Antibody variants against a ubiquitin-like domain-containing protein

The binder, an antibody Fv, covered a loop-rich, largely acidic surface of a ubiquitin-like domain-containing protein from leotiomyceta, where aspartates lay among a few hydrophobic and basic side chains. All structures and outcomes here were computed predictions of the interface, not measurements.

Target sequence: MDQQPQDNQAATAPPPTEHLNIKVTDNNNEVFFKIKRTTQLKKLMEAFCSRQGKDISAVRFLFDGTRVRQDDTPDTLDMADGDTLEVHQEQIGG

Starting design: VH: QVQLVQSGAEVKKPGSSVKVSCKASGGTLTPYTIHWVRQAPGQGLEWIGRIRPKLDFTNYNQKFKGRATITADKSTSTAYMELSSLRSEDTAVYYCARRDLYGVGIFDYWGQGTLVTVSS VL: QIQLTQSPSSLSASVGDRVTITCSASSSVFYFYWYQQKPGKAPKAWIYYASYLVSGVPSRFSGSGSGTDYTLTISSLQPEDFATYYCQQQDSGLYTFGGGTKVEIK

In silico complex, binder last:
Amino acid sequence: MDQQPQDNQAATAPPPTEHLNIKVTDNNNEVFFKIKRTTQLKKLMEAFCSRQGKDISAVRFLFDGTRVRQDDTPDTLDMADGDTLEVHQEQIGG
Amino acid sequence: QVQLVQSGAEVKKPGSSVKVSCKASGGTLTPYTIHWVRQAPGQGLEWIGRIRPKLDFTNYNQKFKGRATITADKSTSTAYMELSSLRSEDTAVYYCARRDLYGVGIFDYWGQGTLVTVSS
Amino acid sequence: QIQLTQSPSSLSASVGDRVTITCSASSSVFYFYWYQQKPGKAPKAWIYYASYLVSGVPSRFSGSGSGTDYTLTISSLQPEDFATYYCQQQDSGLYTFGGGTKVEIK
């Protein structure tokens, strides 16, 4: 027997499709969050700010250059596994 | 069956622009991202950029920022890539490809390719 | 932007040989893929997440690696494996292909 059965006939071994790994980055740090597609990104934004000692009102989160609202979810932004949110300082006068 | 059908070959002069289309036949553009990849004769694959048609979010290879513009028309299930200020080194086959946002991140379907030749 | 460097750029091998292709990233990557392309055709996804075979890919193919260093191995080269192989990565919504490795039988 020169071959073994192929394990790749089931096309995936990754985490369930309902959960995404989202990278959050500022100029200095990268943090990965695993969240459901239906989870409000507010939770991710609060967790990042708390971990990094940042005031959430002093920063903004961008996905593909567009500001993320706290009631957005990965589904409303059409996000995929491995997508990135960029964190920038909020501008004066908001 | 989903097919990505691209517009036909083009011959262009340096300094001009080209706009290549990519129509999703038998399916829709959502929930997918549409990517553009080119390949110069005898050379490797080069990623140009992509669009998320639902929200019109785009990302580009830095090499093409300022020259490449990717758009989508959801009503016709068609994506477009326009490349301006063409040079001879832009001669290549231009592919569109899709990525399922719920899948494992591969480009699972590719268009047939569009040859763009830039010559004086 | 992350650069991917493939080695070798081309190789010739006999049917039955073990072939190894490497791909090095300029910085650590997480989402890593391999594609196969035959002349005159669009590329096909071959390996996802560095090591999982796309459905229909023969078991003689394998992928390994993490961080910056990745390999694709063909345990016993077959005539139908004549193709060019490209590594690919995704980070922060940006995609990069390696320069390709052309595998010639003989």
């Amino acid at each position: 027997m020169d071959q073994q059965p192929q394990d790749n006939q089931a096309a995936t071994a990754p985490p369930p499709t309902e959960h995404l790994n989202i990278k959050v980055t500022d100029n200095n740090n990268e943090v990965f969050f695993k969240i459901k597609r239906t989870t409000q990104l507010k939770k991710l934004m609060e967790a990042f700010c708390s971990r990094q000692g940042k005031d959430i009102s002093a920063v903004r989160f961008l996905f593909d250059g567009t500001r993320v609202r706290q009631d957005d979810t990965p589904d409303t932004l059409d996000m995929a596994d491995g997508d990135t949110l960029e964190v920038h300082q909020e501008q004066i006068g908001g | 069956q989903v097919q990505l059908v691209q517009s036909g070959a083009e011959v262009k002069k340096p300094g001009s622009s080209v706009k290549v289309s990519c129509k999703a036949s038998g399916g829709t553009l959502t929930p997918y991202t549409i990517h553009w990849v080119r390949q110069a004769p005898g050379q490797g694959l080069e990623w140009i950029g992509r669009i998320r048609p639902k929200l019109d979010f785009t990302n580009y290879n830095q090499k093409f920022k300022g020259r490449a513009t990717i758009t989508a028309d959801k009503s016709t299930s068609t994506a477009y890539m326009e490349l301006s200020s063409l040079r001879s080194e832009d001669t290549a086959v231009y592919y569109c490809a899709r990525r399922d946002l719920y899948g494992v991140g591969i480009f699972d379907y590719w268009g047939q390719g569009t040859l763009v030749t830039v010559s004086s | 932007q992350i650069q991917l460097t493939q080695s070798p750029s081309s190789l010739s091998a006999s049917v039955g040989d073990r072939v190894t292709i490497t791909c090095s990233a300029s910085s650590s990557v997480f989402y890593f893929y391999w594609y196969q392309q035959k002349p005159g055709k669009a590329p096909k996804a071959w390996i996802y997440y560095a090591s999982y075979l796309v459905s229909g890919v023969p078991s003689r193919f394998s992928g390994s690696g993490s961080g910056t260093d990745y390999t694709l191995t063909i345990s016993s080269l077959q005539p139908e494996d004549f193709a060019t192989y490209y590594c690919q990565q995704q980070d922060s919504g940006l995609y990069t292909f390696g320069g390709g490795t052309k595998v010639e039988i003989k």

Binder residues are marked HC (heavy chain) or LC (light chain) and numbered sequentially along each chain; unmarked residues belong to the target. Each round altered the template, the best design up to that point.

1. Swapping HC phenylalanine 57 to lysine and HC tyrosine 102 to proline was predicted to weaken binding greatly. HC Phe57 had rested against Phe63, Asp64 and Thr66, while HC Tyr102 had lain against Arg37 and hydrogen-bonded to Asp75. The variant could not be placed reliably, but losing these rings or constraining CDR-H3 with proline may have been responsible.

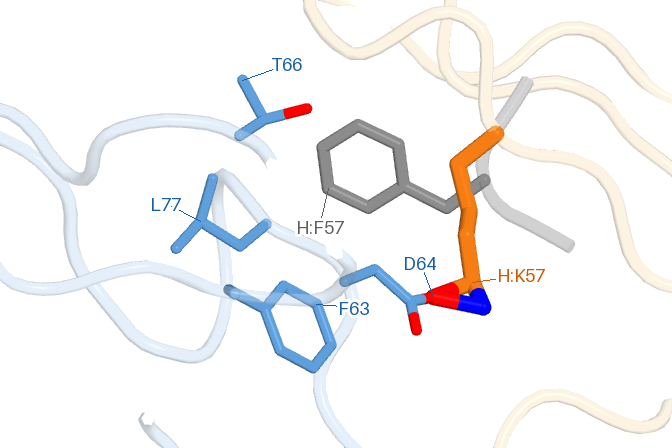
HC phenylalanine 57 to lysine near Phe63, Asp64 and Thr66, with the old side chain gray, the new one orange and target residues blue. The close-ups each come from a single predicted structure, whose polar contacts are dashed; the description keeps to bonds found in a majority of the models.

2. With HC leucine 55 to isoleucine and LC aspartate 91 to isoleucine, the design underperformed badly in silico. HC Leu55 had touched Leu77, and LC Asp91 had formed a salt bridge with Lys23. No dependable structure emerged; isoleucine's inability to pair with a charge was one plausible cause.

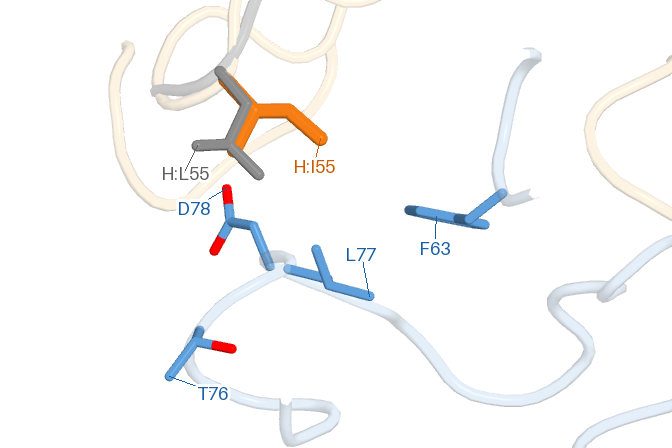
HC leucine 55 to isoleucine, overlaid on the template's pose near Phe63 and Leu77.

3. HC phenylalanine 57 to isoleucine and HC leucine 101 to serine were together expected to reduce affinity. HC Leu101 had covered Asp78 and Ala80, its backbone bonding to Arg37. Both replacements were smaller and may have covered less surface, though their placement was uncertain.

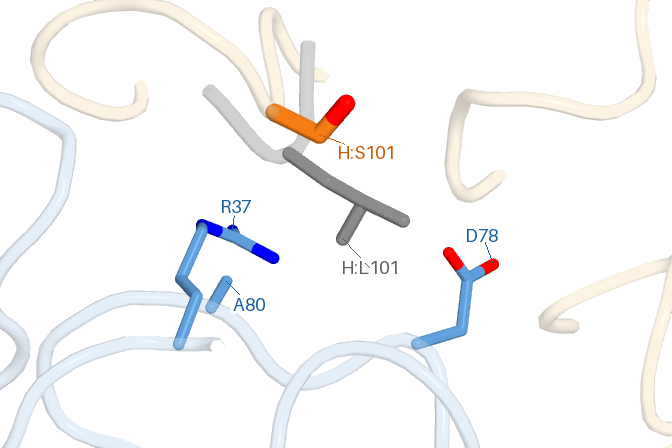
HC leucine 101 to serine, overlaid on the template's pose near Arg37, Asp78 and Ala80.

4. Changing LC tyrosine 31 to serine and LC serine 92 to aspartate gave much weaker predicted binding. LC Tyr31 had bonded to Asp81 and leaned on Gly82; LC Ser92 had bonded to Lys23 and Thr84. The new geometry was unresolved, leaving the lost ring and added negative charge as possible explanations.

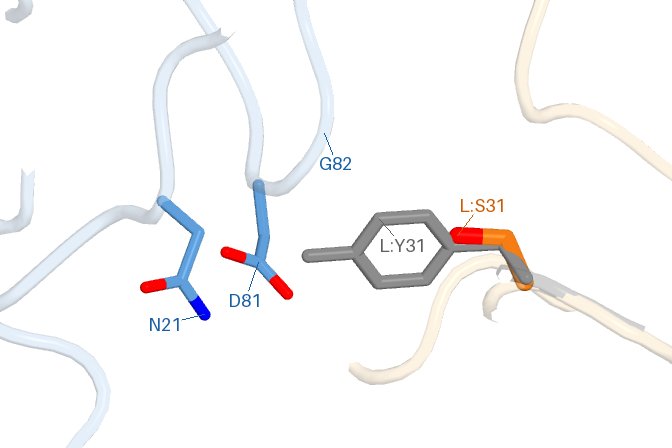
LC tyrosine 31 to serine, overlaid on the template's pose near Asn21, Asp81 and Gly82.

5. The variant with LC leucine 53 to glutamine and LC serine 92 to leucine was predicted to bind far worse. LC Leu53 had made no lasting contact, whereas leucine could not reproduce the hydrogen bond from LC Ser92 to Lys23. Without a trustworthy model, neither swap could be singled out.

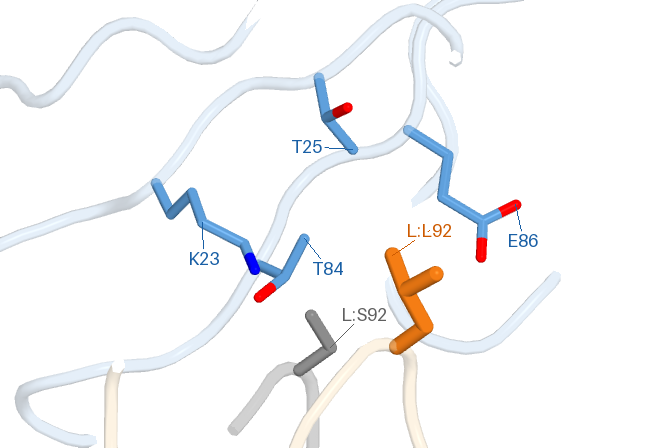
LC serine 92 to leucine beside Lys23 and Thr84.

6. This round combined HC tyrosine 102 to histidine with LC glutamine 90 to asparagine and underperformed in silico. LC Gln90 had only grazed Asp81 and Gly82. Histidine, being shorter than tyrosine, may have failed to reach Asp75, although the modelled complex was too uncertain to tell.

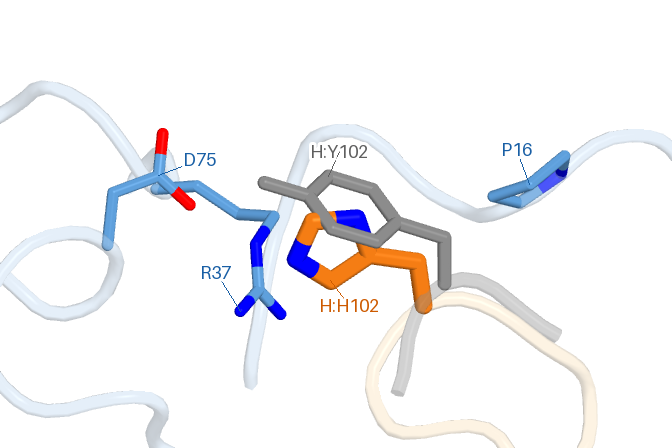
HC tyrosine 102 to histidine beside Pro16, Arg37 and Asp75.

7. HC phenylalanine 57 to lysine, now with LC tyrosine 49 to asparagine, was expected to lower affinity. The swaps removed aromatic rings that had met the Phe63 loop and Pro14, respectively. Reduced packing was a reasonable inference, but no reliable arrangement was found.

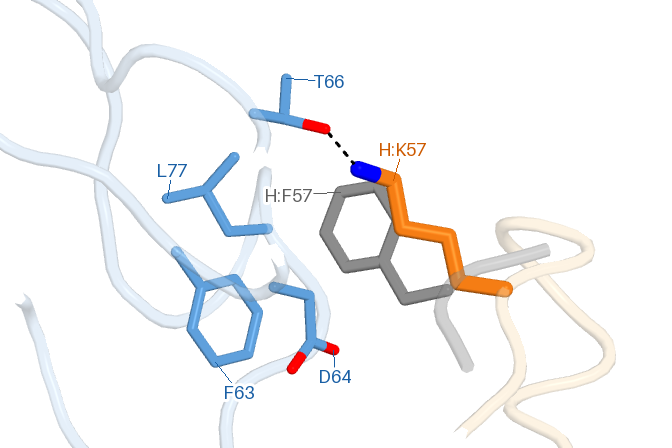
HC phenylalanine 57 to lysine beside Phe63, Asp64, Thr66 and Leu77.

8. With HC proline 31 to glycine and HC leucine 101 to asparagine, the design was predicted to bind far more tightly. HC Pro31 had lacked a stable contact, but the HC Gly31 backbone hydrogen-bonded to Asp78. HC Asn101 bonded to the Asp78 backbone and stayed against Ala80. The binder shifted, moving HC Leu55 from Leu77 to Phe63. Glycine has the backbone NH that proline lacks, and asparagine adds a polar amide, so either may have suited Asp78 better. Both swaps entered the template.

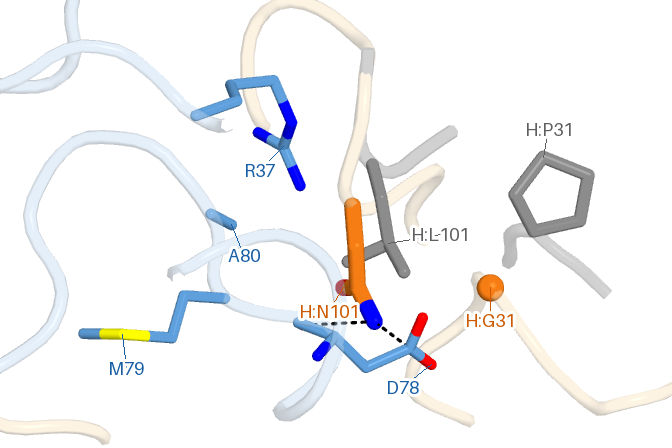
HC proline 31 to glycine and HC leucine 101 to asparagine near Arg37, Asp78 and Ala80.

9. Swapping HC phenylalanine 57 to arginine and HC tyrosine 102 to serine weakened predicted binding. In a shifted complex, HC Arg57 bonded to the Phe63 backbone and touched Asp64 and Thr66. HC Ser102 merely brushed Arg37 and lacked tyrosine's bond to Asp75, losses that may have outweighed the new contacts.

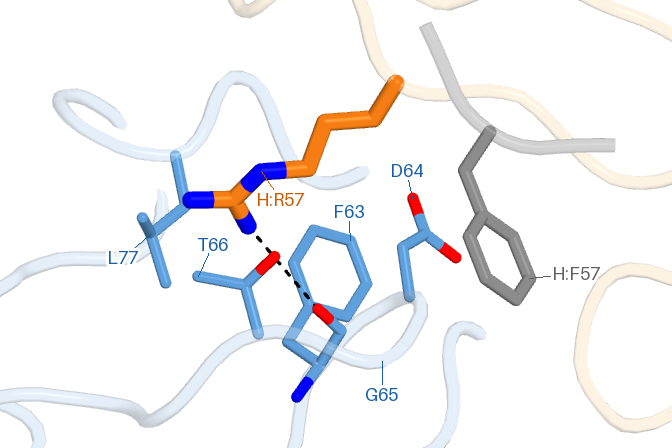
HC phenylalanine 57 to arginine beside Phe63, Asp64 and Thr66.

10. HC arginine 52 to lysine and HC arginine 99 to lysine were expected to reduce affinity sharply. HC Arg52 had formed salt bridges with Asp64 and Asp83, touched Phe63 and bonded to the Asp78 backbone; HC Arg99 had only skimmed Ala80 and Asp81. The variant's placement was uncertain, but since charge was preserved, arginine's reach and branched hydrogen-bonding group probably mattered.

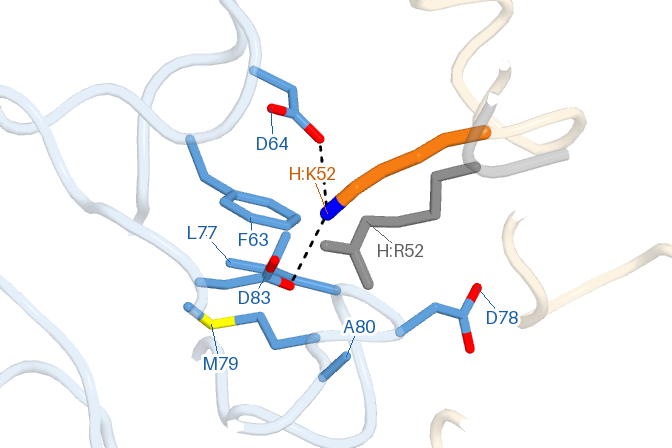
HC arginine 52 to lysine among Phe63, Asp64, Asp78 and Asp83.

11. The pairing of HC asparagine 101 to tyrosine and LC valine 54 to leucine greatly underperformed in silico. HC Tyr101 made a backbone bond to Arg37 but lay against Asp78 without asparagine's hydrogen bond. The binder moved, and HC Gly31 also lost its bond to Asp78. Neither residue at LC position 54 engaged the target steadily, suggesting that the bulky ring was the disturbance.

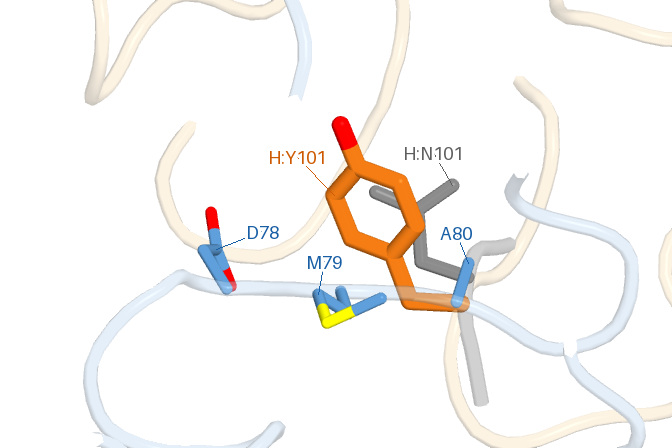
HC asparagine 101 to tyrosine beside Asp78, Met79 and Ala80.

12. After HC leucine 55 to asparagine and HC tyrosine 102 to valine, the design was predicted to bind worse. HC Asn55 traded contact with Phe63 for hydrogen bonds to Thr66 and the Asp64 backbone. HC Val102 met Pro16 instead of Arg37 and Asp75. As the binder shifted, HC Gly31 and HC Asn101 lost their bonds to Asp78, which the new contacts apparently did not offset.

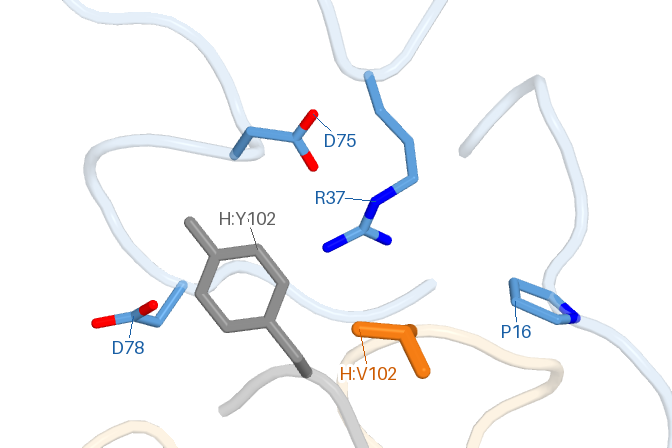
HC tyrosine 102 to valine near Pro16, Arg37 and Asp75.

13. This round joined HC leucine 55 to isoleucine with HC phenylalanine 57 to threonine and outperformed the template in silico. HC Ile55 reached Leu77 as well as Phe63. HC Thr57 hydrogen-bonded to Asp64, which phenylalanine had only rested against. The complex resettled, with HC Lys54 bonding to the backbone of Asp75 instead of Thr76, and the HC Asn101 backbone to Arg37. Better hydrophobic fit and a hydroxyl partner for aspartate may both have contributed. Both swaps were carried forward.

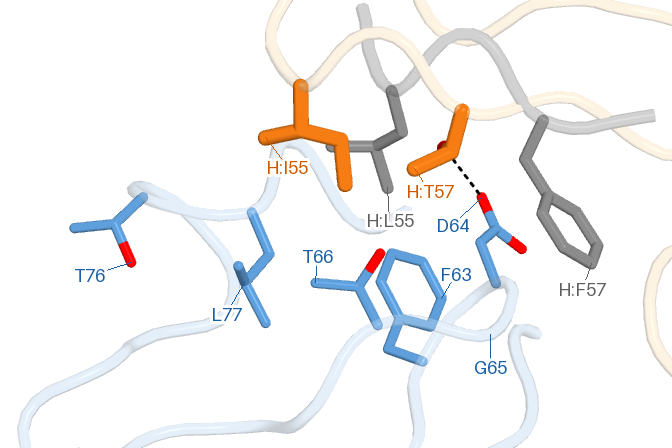
HC leucine 55 to isoleucine and HC phenylalanine 57 to threonine near Phe63, Asp64 and Leu77.

14. Changing HC arginine 52 to histidine and HC arginine 99 to phenylalanine gave far weaker predicted binding. HC His52 still touched Phe63 and Asp78 but made no salt bridges with Asp64 or Asp83. HC Phe99 sat against Ala80, giving up arginine's bond to the Asp81 backbone. Removing positive charge from this acidic site was probably costly, despite new contacts to Asp78.

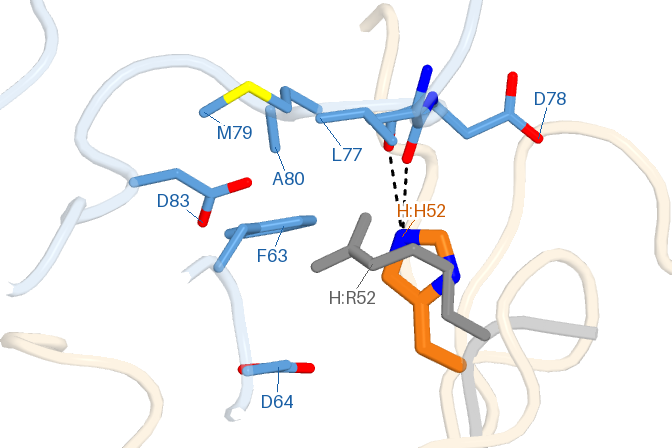
HC arginine 52 to histidine among Phe63, Asp64, Asp78 and Asp83.

15. HC asparagine 101 to tyrosine and LC tyrosine 31 to leucine were expected to cut affinity greatly. HC Asn101 had bonded to the side chain and backbone of Asp78, and LC Tyr31 to Asn21 and Asp81. No credible structure resulted, but disruption of these polar contacts was a plausible cause.

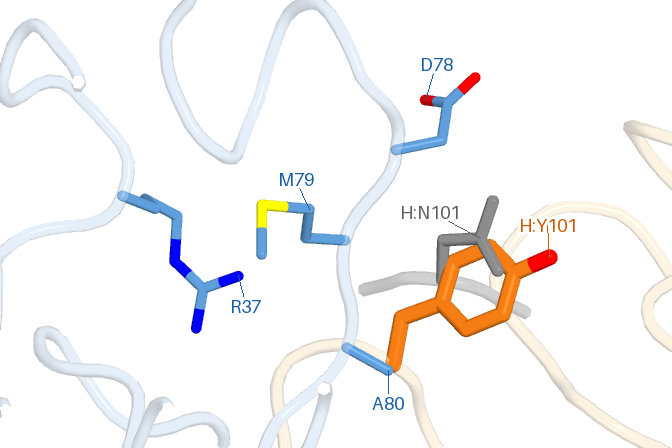
HC asparagine 101 to tyrosine near Arg37, Asp78 and Ala80.

16. The variant with HC glycine 31 to arginine and HC lysine 54 to threonine was predicted to bind more weakly. HC Arg31 kept the backbone bond to Asp78, HC Thr54 bonded to Asp78 in place of the Asp75 backbone, and HC Arg99 gained a salt bridge with Asp83. These contacts did not readily explain the decline.

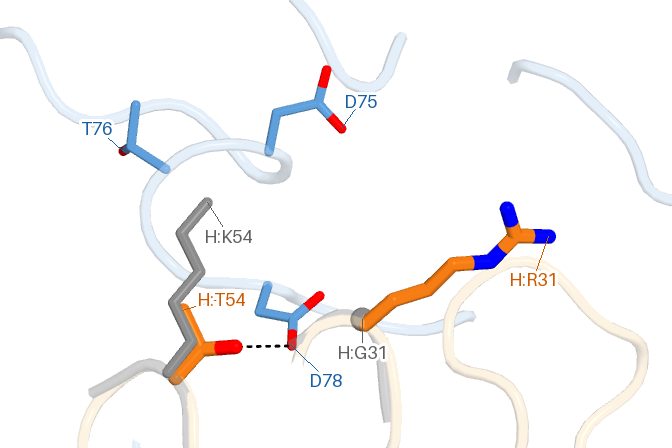
HC glycine 31 to arginine and HC lysine 54 to threonine near Asp75, Thr76 and Asp78.

The best design came from round 13 and carried HC Gly31, HC Ile55, HC Thr57 and HC Asn101. It was predicted to bind far better than the start, with moderate confidence in its modelled interface.

Final design: VH: QVQLVQSGAEVKKPGSSVKVSCKASGGTLTGYTIHWVRQAPGQGLEWIGRIRPKIDTTNYNQKFKGRATITADKSTSTAYMELSSLRSEDTAVYYCARRDNYGVGIFDYWGQGTLVTVSS VL: QIQLTQSPSSLSASVGDRVTITCSASSSVFYFYWYQQKPGKAPKAWIYYASYLVSGVPSRFSGSGSGTDYTLTISSLQPEDFATYYCQQQDSGLYTFGGGTKVEIK

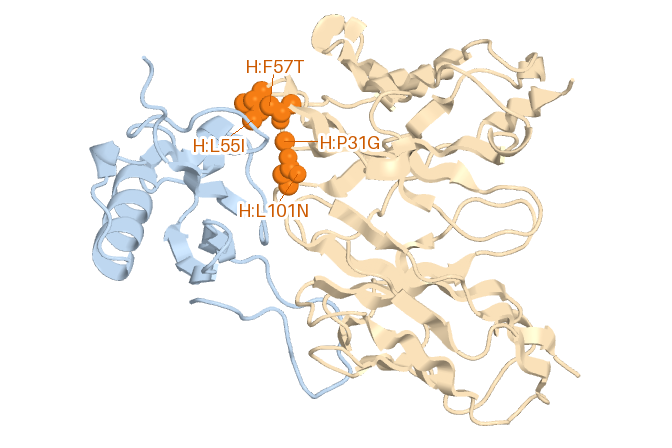
The whole final complex, with the target pale blue, the binder pale orange and side chains that differ from the start as orange spheres.

For this target, the predictions favored hydrogen-bond donors and positive charge around the aspartates. Asp78 was served by a free backbone NH at HC position 31 and a compact amide at HC position 101. HC Arg52 bridged Asp64 and Asp83, with HC Arg50 and the HC Thr57 hydroxyl also engaging Asp64, while a branched hydrophobic side chain at HC position 55 suited Phe63 and Leu77. The favored designs retained HC Tyr102 against Arg37 and Asp75, LC Tyr31 and HC Arg99 near Asp81, and LC Asp91 and LC Ser92 at Lys23. The predictions disfavored replacing HC Arg52 and HC Arg99, even with lysine, putting a bulky ring at HC position 101, shrinking the contacting tyrosines, or removing the partners of Lys23. Because every round paired swaps, these preferences for individual positions remained inferences.